The starting design was a 93-residue minibinder that lay with three helices against its target, a DNA-binding Xre family transcriptional regulator from Acetobacteroides.

Target sequence: MLKLNLHRILTLRGIENPYSHLRSKGYQRHKITNLMQGKNATVNLEELEYLCEAYGCTPNDLLEWTPSKKNENNESHPLQPLRRSKMPVSIYKIIETLPPDRLEELERYILEKDGK

Starting binder sequence: HSEEEAERLIREIEELFEEIVSLYRRIKASPKFSEKQKKYALGEVIIFRLEFEEIKKRAGGKGGVAELRRLKEKAERLKRELERMLEIAEAAQ

Structure prediction before any mutation:
Amino acid sequence: MLKLNLHRILTLRGIENPYSHLRSKGYQRHKITNLMQGKNATVNLEELEYLCEAYGCTPNDLLEWTPSKKNENNESHPLQPLRRSKMPVSIYKIIETLPPDRLEELERYILEKDGK
Amino acid sequence: HSEEEAERLIREIEELFEEIVSLYRRIKASPKFSEKQKKYALGEVIIFRLEFEEIKKRAGGKGGVAELRRLKEKAERLKRELERMLEIAEAAQ
Repeated sequence: MLKLNLHRILTLRGIENPYSHLRSKGYQRHKITNLMQGKNATVNLEELEYLCEAYGCTPNDLLEWTPSKKNENNESHPLQPLRRSKMPVSIYKIIETLPPDRLEELERYILEKDGK
Repeated sequence: HSEEEAERLIREIEELFEEIVSLYRRIKASPKFSEKQKKYALGEVIIFRLEFEEIKKRAGGKGGVAELRRLKEKAERLKRELERMLEIAEAAQ
């Protein structure tokens, strides 16, 4: 399934309360939910251009592909470049919950150039 | 010929990853970014590194070149995203 993930871009841009931010730009609640959660999202091309300009991104930064069950192992699928991760969401949860000193340790371990 | 291309792509991705790590370290060190921004950027770098290590294990097959090409595109996008974070922060004096 292809979906919008505006929440990710707003987070990267340091917007603390994405919902309130979009409400202040004039977006209605149901539209914000669609843009932020990606489910059943509809965006016209003019709106897509505006979002890219406003938040400094490209359409590929806003789009995320999650393969259906039949496509889970289809490495030739043309939407593979839009697949953010094959990993469980738990990586982000781990990073959010680790104490700062443990996060520093993980960072050093993962960012070393001879990891294998 | 496909083994040669896989090795070239791996070297290119390693170079991109070094640039990505350098950009991330600038973001981490900067007071212009919140902890939430720094943690999100770190998460993307970690996920990329883990995917790269997994794909390297499979790079001996012909399907491995296609995976490596797509991974290089992901690396270029991640690099541009981190660059854009820094550019936006510098412009926002």

The binder's first helix met target E107 and L111. Its second ran from target R8, T11 and L12 across a largely hydrophobic surface that included I91, Y92, I95 and I110. Its third followed the target from E75 to R83 and also reached L12 and R13.

All structures and binding outcomes here were computed, with no experimental backing. Each trial was made on the reference, the best design up to that point. Residues belong to the binder unless identified as the target's.

## Trial 1: Q37Y

Q37, in the second helix, hydrogen-bonded to the backbone of target L12 and lay against target G14. Q37Y amounted to a predicted downgrade in binding. The tyrosine could not be placed with confidence, so the reason was uncertain, though a bulky ring may have been a poor replacement for an amide so close to the target backbone.

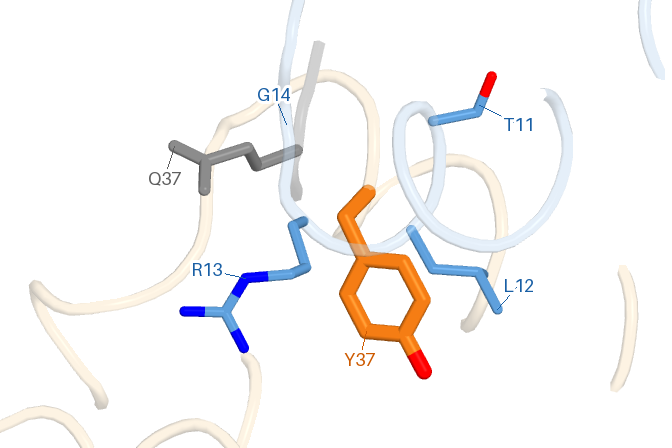
Q37Y beside target T11, L12, R13 and G14, with the old side chain gray, the new one orange and the target's residues blue. Here and below, any dashes link polar atoms that lie close in one sampled model; the discussion ignores those that don't recur across predictions.

## Trial 2: R70H and E73I

In the third helix, R70 hydrogen-bonded to the backbone of target E75 and contacted target Q80, while E73 only grazed target P81. For the R70H/E73I variant, binding probably improved. H70 kept the backbone bond and added target S76 and P81, and I73 and K74 also settled against that proline. Nonpolar cover plausibly suited its ring, although neither substitution could be credited alone. Both entered the reference.

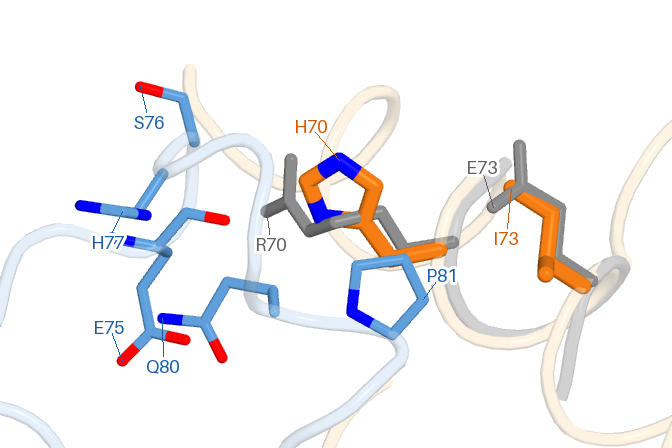
R70H and E73I with target E75, S76, H77, Q80 and P81.

## Trial 3: Y24Q and K74W

Y24, in the first helix, hydrogen-bonded to target E107 and rested on target L111. K74 touched target P81 and bonded to the backbone of target R83. With Y24Q and K74W, binding was expected to be weaker than the reference's. Q24 made no lasting contact, and W74 shifted to target R84 and S85. Either lost anchor could have been responsible, and the pair was discarded.

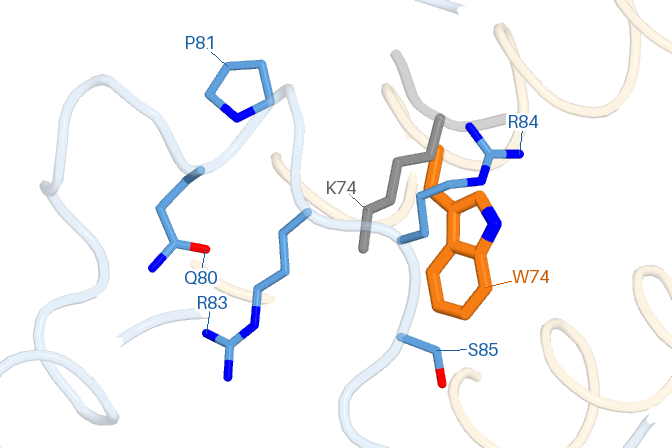
K74W near target Q80, P81, R83, R84 and S85.

## Trial 4: F17K

F17, in the first helix, scarcely reached target I110 and L111. Relative to the reference, F17K improved predicted binding. The lysine formed a salt bridge with target D114, and R25 gained a hydrogen bond to the backbone of target L111. An underused hydrophobic ring had apparently given way to a useful complementary charge, and F17K was carried forward.

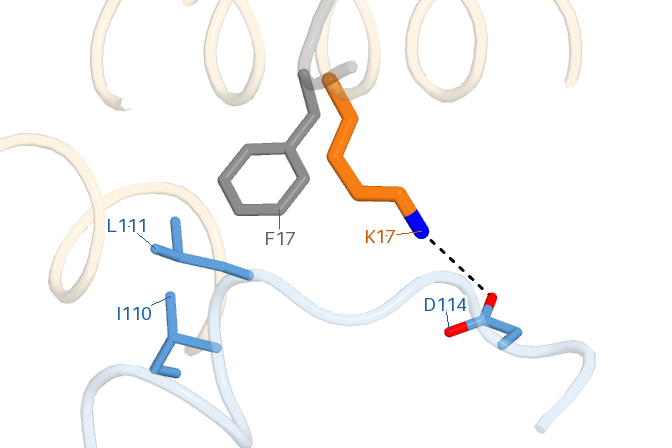
F17K with target I110, L111 and D114.

## Trial 5: K39H

K39, in the second helix, lay against target I95. K39H probably left the binder holding the target about as tightly. Histidine made the same contact, suggesting that packing mattered more here than a full positive charge. The reference kept lysine.

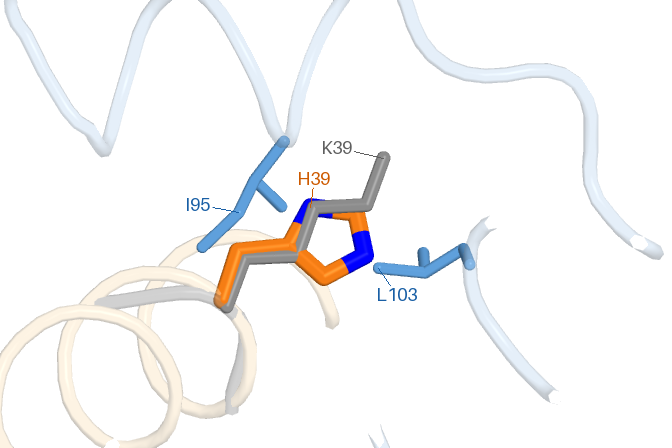
K39H beside target I95 and L103.

## Trial 6: K39R and I47L

K39 touched target I95, and I47, two turns along, touched target S85 and I91. With K39R and I47L introduced, predicted affinity held roughly steady. R39 hydrogen-bonded to the backbone of target I95, E96 and L98, while L47 added target Y92. The extra contacts did not explain the level result, and neither substitution was retained.

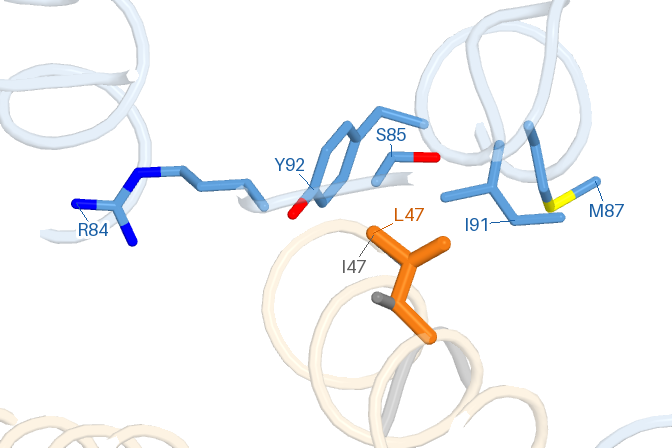
I47L with target R84, S85, M87, I91 and Y92.

## Trial 7: E51D and M85L

E51, in the second helix, brushed target K86, and M85, in the third, rested on target L12. E51D with M85L was a large predicted downgrade. D51 had no stable partner, while L85 still met target L12. Shorter reach or altered packing may have contributed, but the contacts did not account for so large a loss.

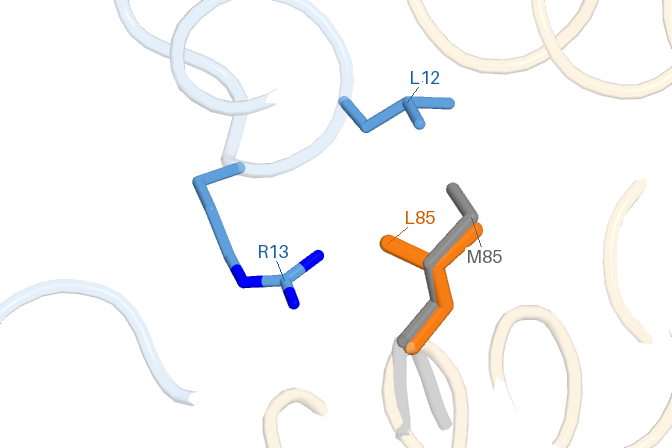
M85L beside target L12 and R13.

## Trial 8: E67D

E67, in the third helix, formed a salt bridge with target K86 while lying against the like-charged target E75. For the E67D variant, binding probably deteriorated. Aspartate stayed near target E75 but lost the bridge, so shortening the side chain seemed to preserve the repulsion and remove the attraction.

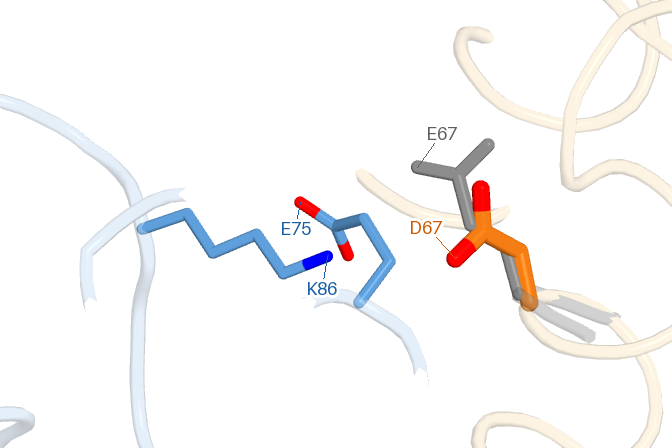
E67D with target E75 and K86.

## Trial 9: G43A

G43, in the second helix, faced target I91, Y92 and I95 with little contact. The G43A variant was expected to bind more strongly than the reference. Its methyl group met target I91 and Y92, and neighboring E44 gained packing against that tyrosine. Alanine likely filled a small hydrophobic gap and may also have steadied the helix. G43A joined the reference.

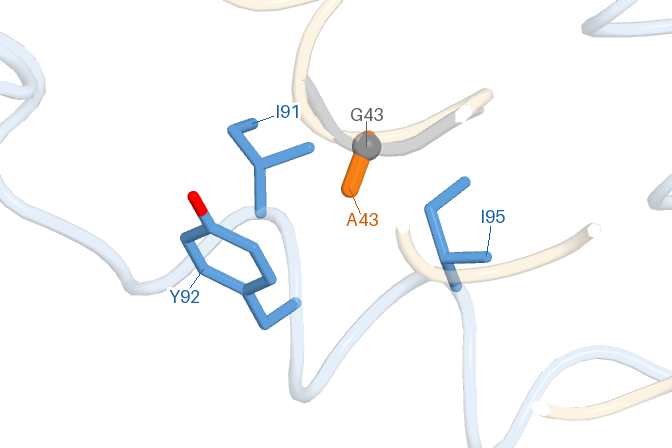
G43A facing target I91, Y92 and I95.

## Trial 10: I46V and I47E

I46 nestled among target I91, I95, L106 and I110, and I47 covered target S85, I91 and Y92. Against the reference, I46V with I47E worsened predicted binding. V46 lost target I95 and L106, and E47 retained only target I91. Reduced bulk and a charge on a hydrophobic surface were both plausible causes, which this trial could not separate.

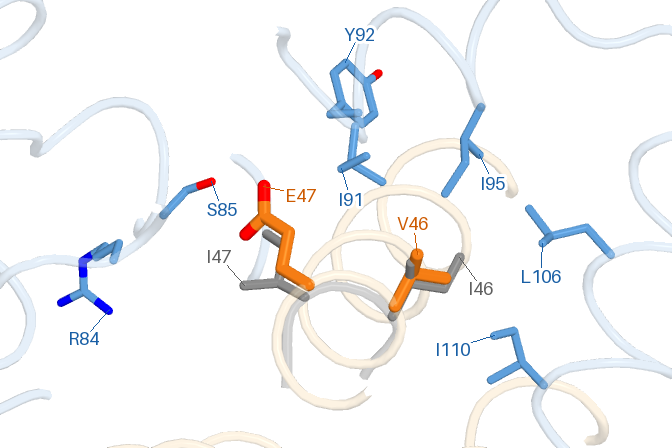
I46V and I47E with target R84, S85, I91, Y92, I95, L106 and I110.

## Trial 11: E51Q and R84L

E51 now formed a salt bridge with target K86, while the binder's R84, in the third helix, sat near the like-charged target R13. E51Q and R84L probably left the binder less tightly bound. Q51 bonded instead to the backbone of target R84, and L84 touched target G56. Losing the bridge may have outweighed any relief of repulsion.

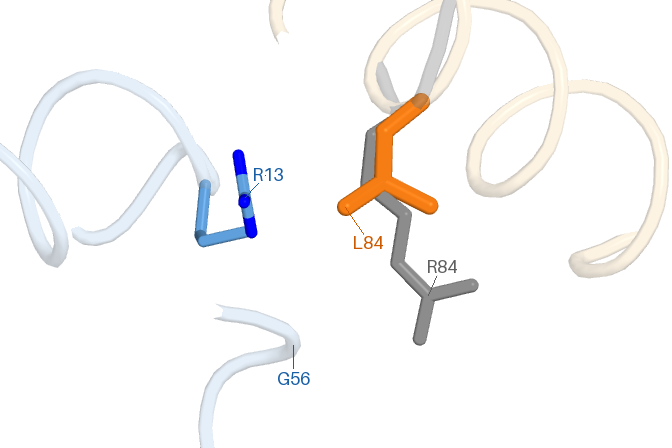
R84L near target R13 and G56.

## Trial 12: L42I and E81D

L42, in the second helix, contacted target L103 and E107. E81, in the third, touched target L12 and formed a salt bridge with target R13, close to target D61. With L42I and E81D introduced, predicted affinity fell sharply. I42 lost target L103, and D81 left target L12 and R13 to pair with target R8, still near the acidic D61. Either change could have loosened the fit.

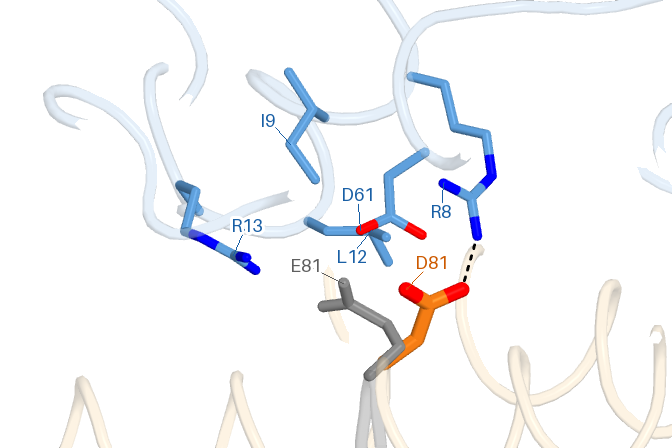
E81D with target R8, I9, L12, R13 and D61.

## Trial 13: Q37E and Y40F

Q37 bonded to the backbone of target L12. Y40 lay across target T11, L12 and Y92 and hydrogen-bonded to target E96. Together, Q37E and Y40F were a major predicted downgrade. E37 touched target R13 and G14 without the backbone bond, and F40 lost target E96 while gaining target R8. Glutamate cannot donate a hydrogen bond as glutamine does, a possible cause that was not tested alone.

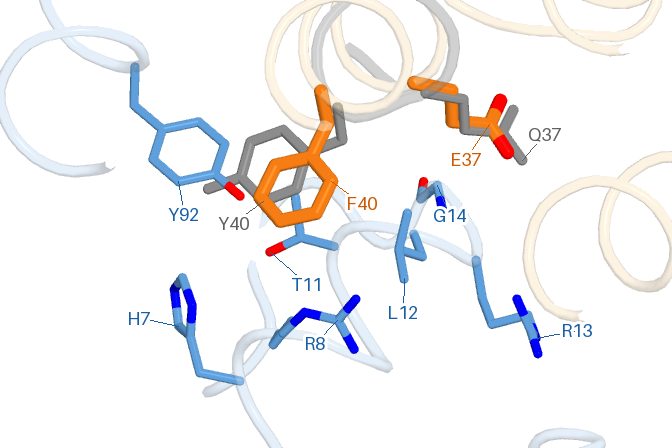
Y40F and Q37E with target H7, R8, T11, L12, R13, G14 and Y92.

## Trial 14: Y40F and L42F

Y40 had the same contacts, including its bond to target E96, and L42 lay on target L103 and E107. For the Y40F/L42F variant, binding probably stayed about the same. F40 again lost the bond, while F42 extended to target I95, L106 and I110. Either the hydroxyl was dispensable or the broader packing compensated, and the former would implicate Q37E in the preceding trial. The reference was unchanged.

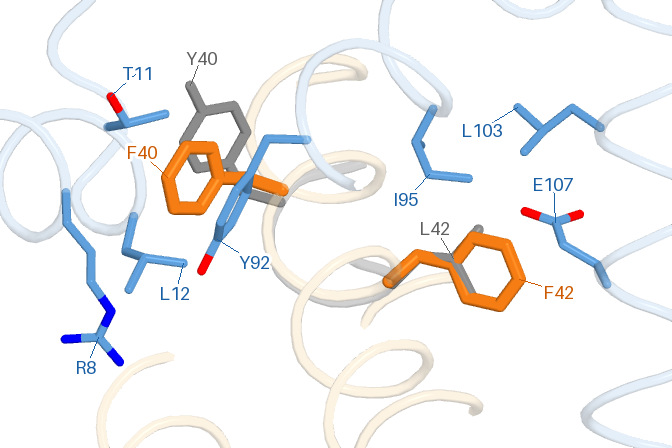
Y40F and L42F with target R8, T11, L12, Y92, I95, L103 and E107.

## Trial 15: E81R

E81 touched target L12 and paired with target R13, despite the nearby target D61. With E81R, binding was expected to be weaker than the reference's. Arginine bridged to target D61 but approached the like-charged target R8 and gave up target L12 and R13. Aspartate had lost those same partners, suggesting that both the length and the charge of glutamate suited this site.

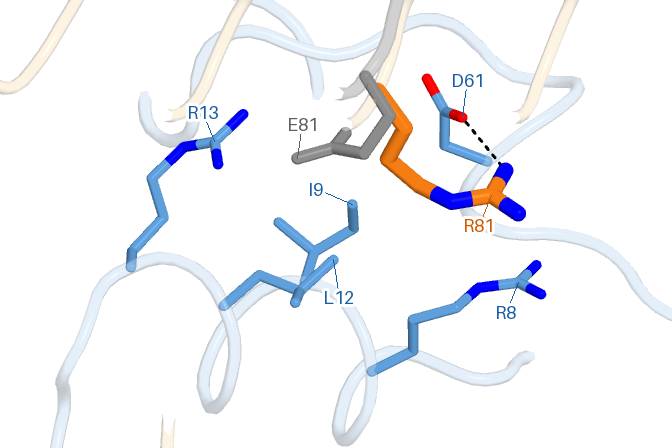
E81R with target R8, I9, L12, R13 and D61.

## Trial 16: Y40H

Y40 spanned target T11, L12 and Y92, with its hydroxyl bonded to target E96. Relative to the reference, predicted binding deteriorated with Y40H. Histidine made much the same contacts as phenylalanine, likewise missing target E96. Its smaller, more polar ring may have covered this surface less well, although phenylalanine was never tried alone.

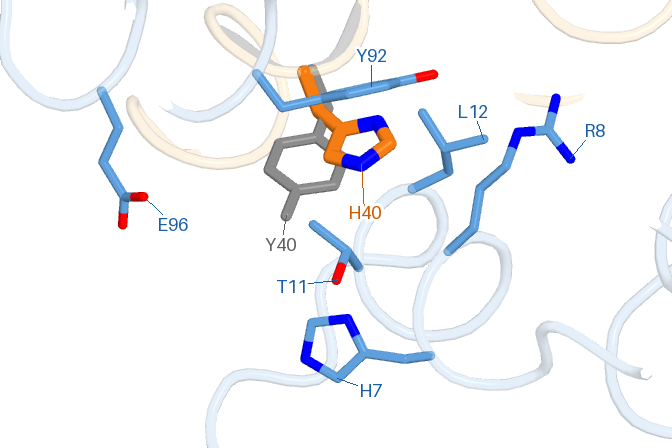
Y40H with target H7, R8, T11, L12, Y92 and E96.

## Trial 17: K74R and R84K

K74 rested on target P81 and bonded to the backbone of target R83, while the binder's R84 lay near target R13. K74R with R84K probably left the binder far less tightly bound. Both new side chains only skimmed the target, and the bridge from E51 to target K86 disappeared. As with tryptophan, the lost anchor at position 74 was a plausible cause, but R84K may have contributed.

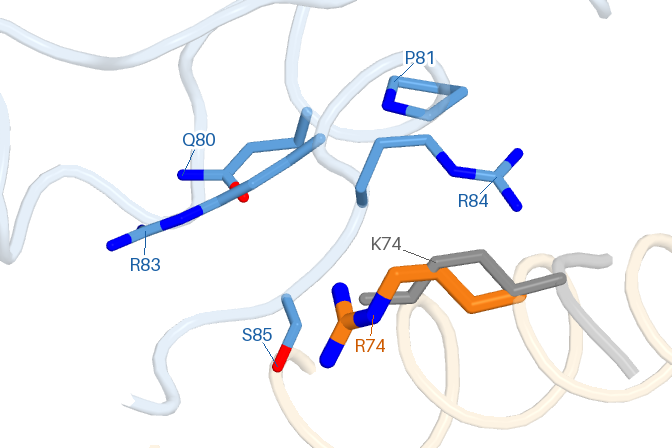
K74R near target Q80, P81, R83, R84 and S85.

## The resulting design

The best design was the reference from trial 9, carrying F17K, G43A, R70H and E73I. Its interface was modelled with confidence, and its predicted binding was far better than that of the starting design.

Final binder sequence: HSEEEAERLIREIEELKEEIVSLYRRIKASPKFSEKQKKYALAEVIIFRLEFEEIKKRAGGKGGVAELRHLKIKAERLKRELERMLEIAEAAQ

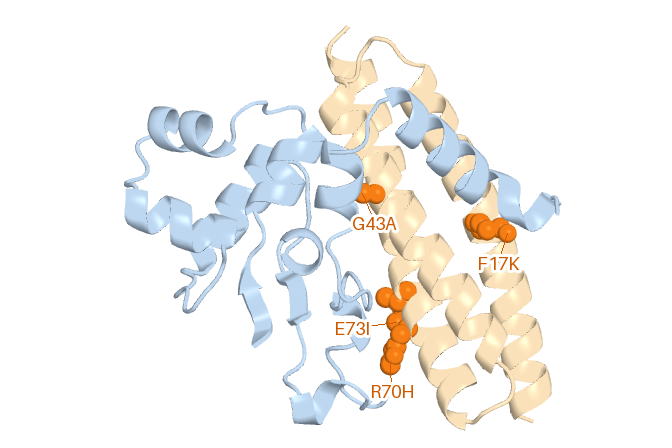
The final complex, with the target pale blue, the binder pale orange and side chains that differ from the start as orange spheres.

The predictions favored a closely fitted hydrophobic center on the second helix: alanine at 43 against target I91 and Y92, large aliphatic residues at 46 and 47, leucine or possibly phenylalanine at 42, and tyrosine or possibly phenylalanine at 40. On the third helix, they favored histidine at 70 together with isoleucine at 73 around target P81. Position 39 was permissive among the residues tried.

Around these patches, the predictions favored polar side chains of the proper reach: lysine at 17 for target D114, glutamates at 51 and 67 for target K86, and glutamate at 81 for target R13. They also supported keeping Y24 on target E107 and L111, Q37 on the backbone of target L12 and K74 on that of target R83, though much of this evidence came from paired substitutions. Changes to avoid were shortening the glutamates, reversing the charge at 81, placing tyrosine at 37 or histidine at 40, and introducing charge or removing bulk at 46 and 47. Even conservative replacements at M85 and R84 appeared only in variants with much weaker predicted binding.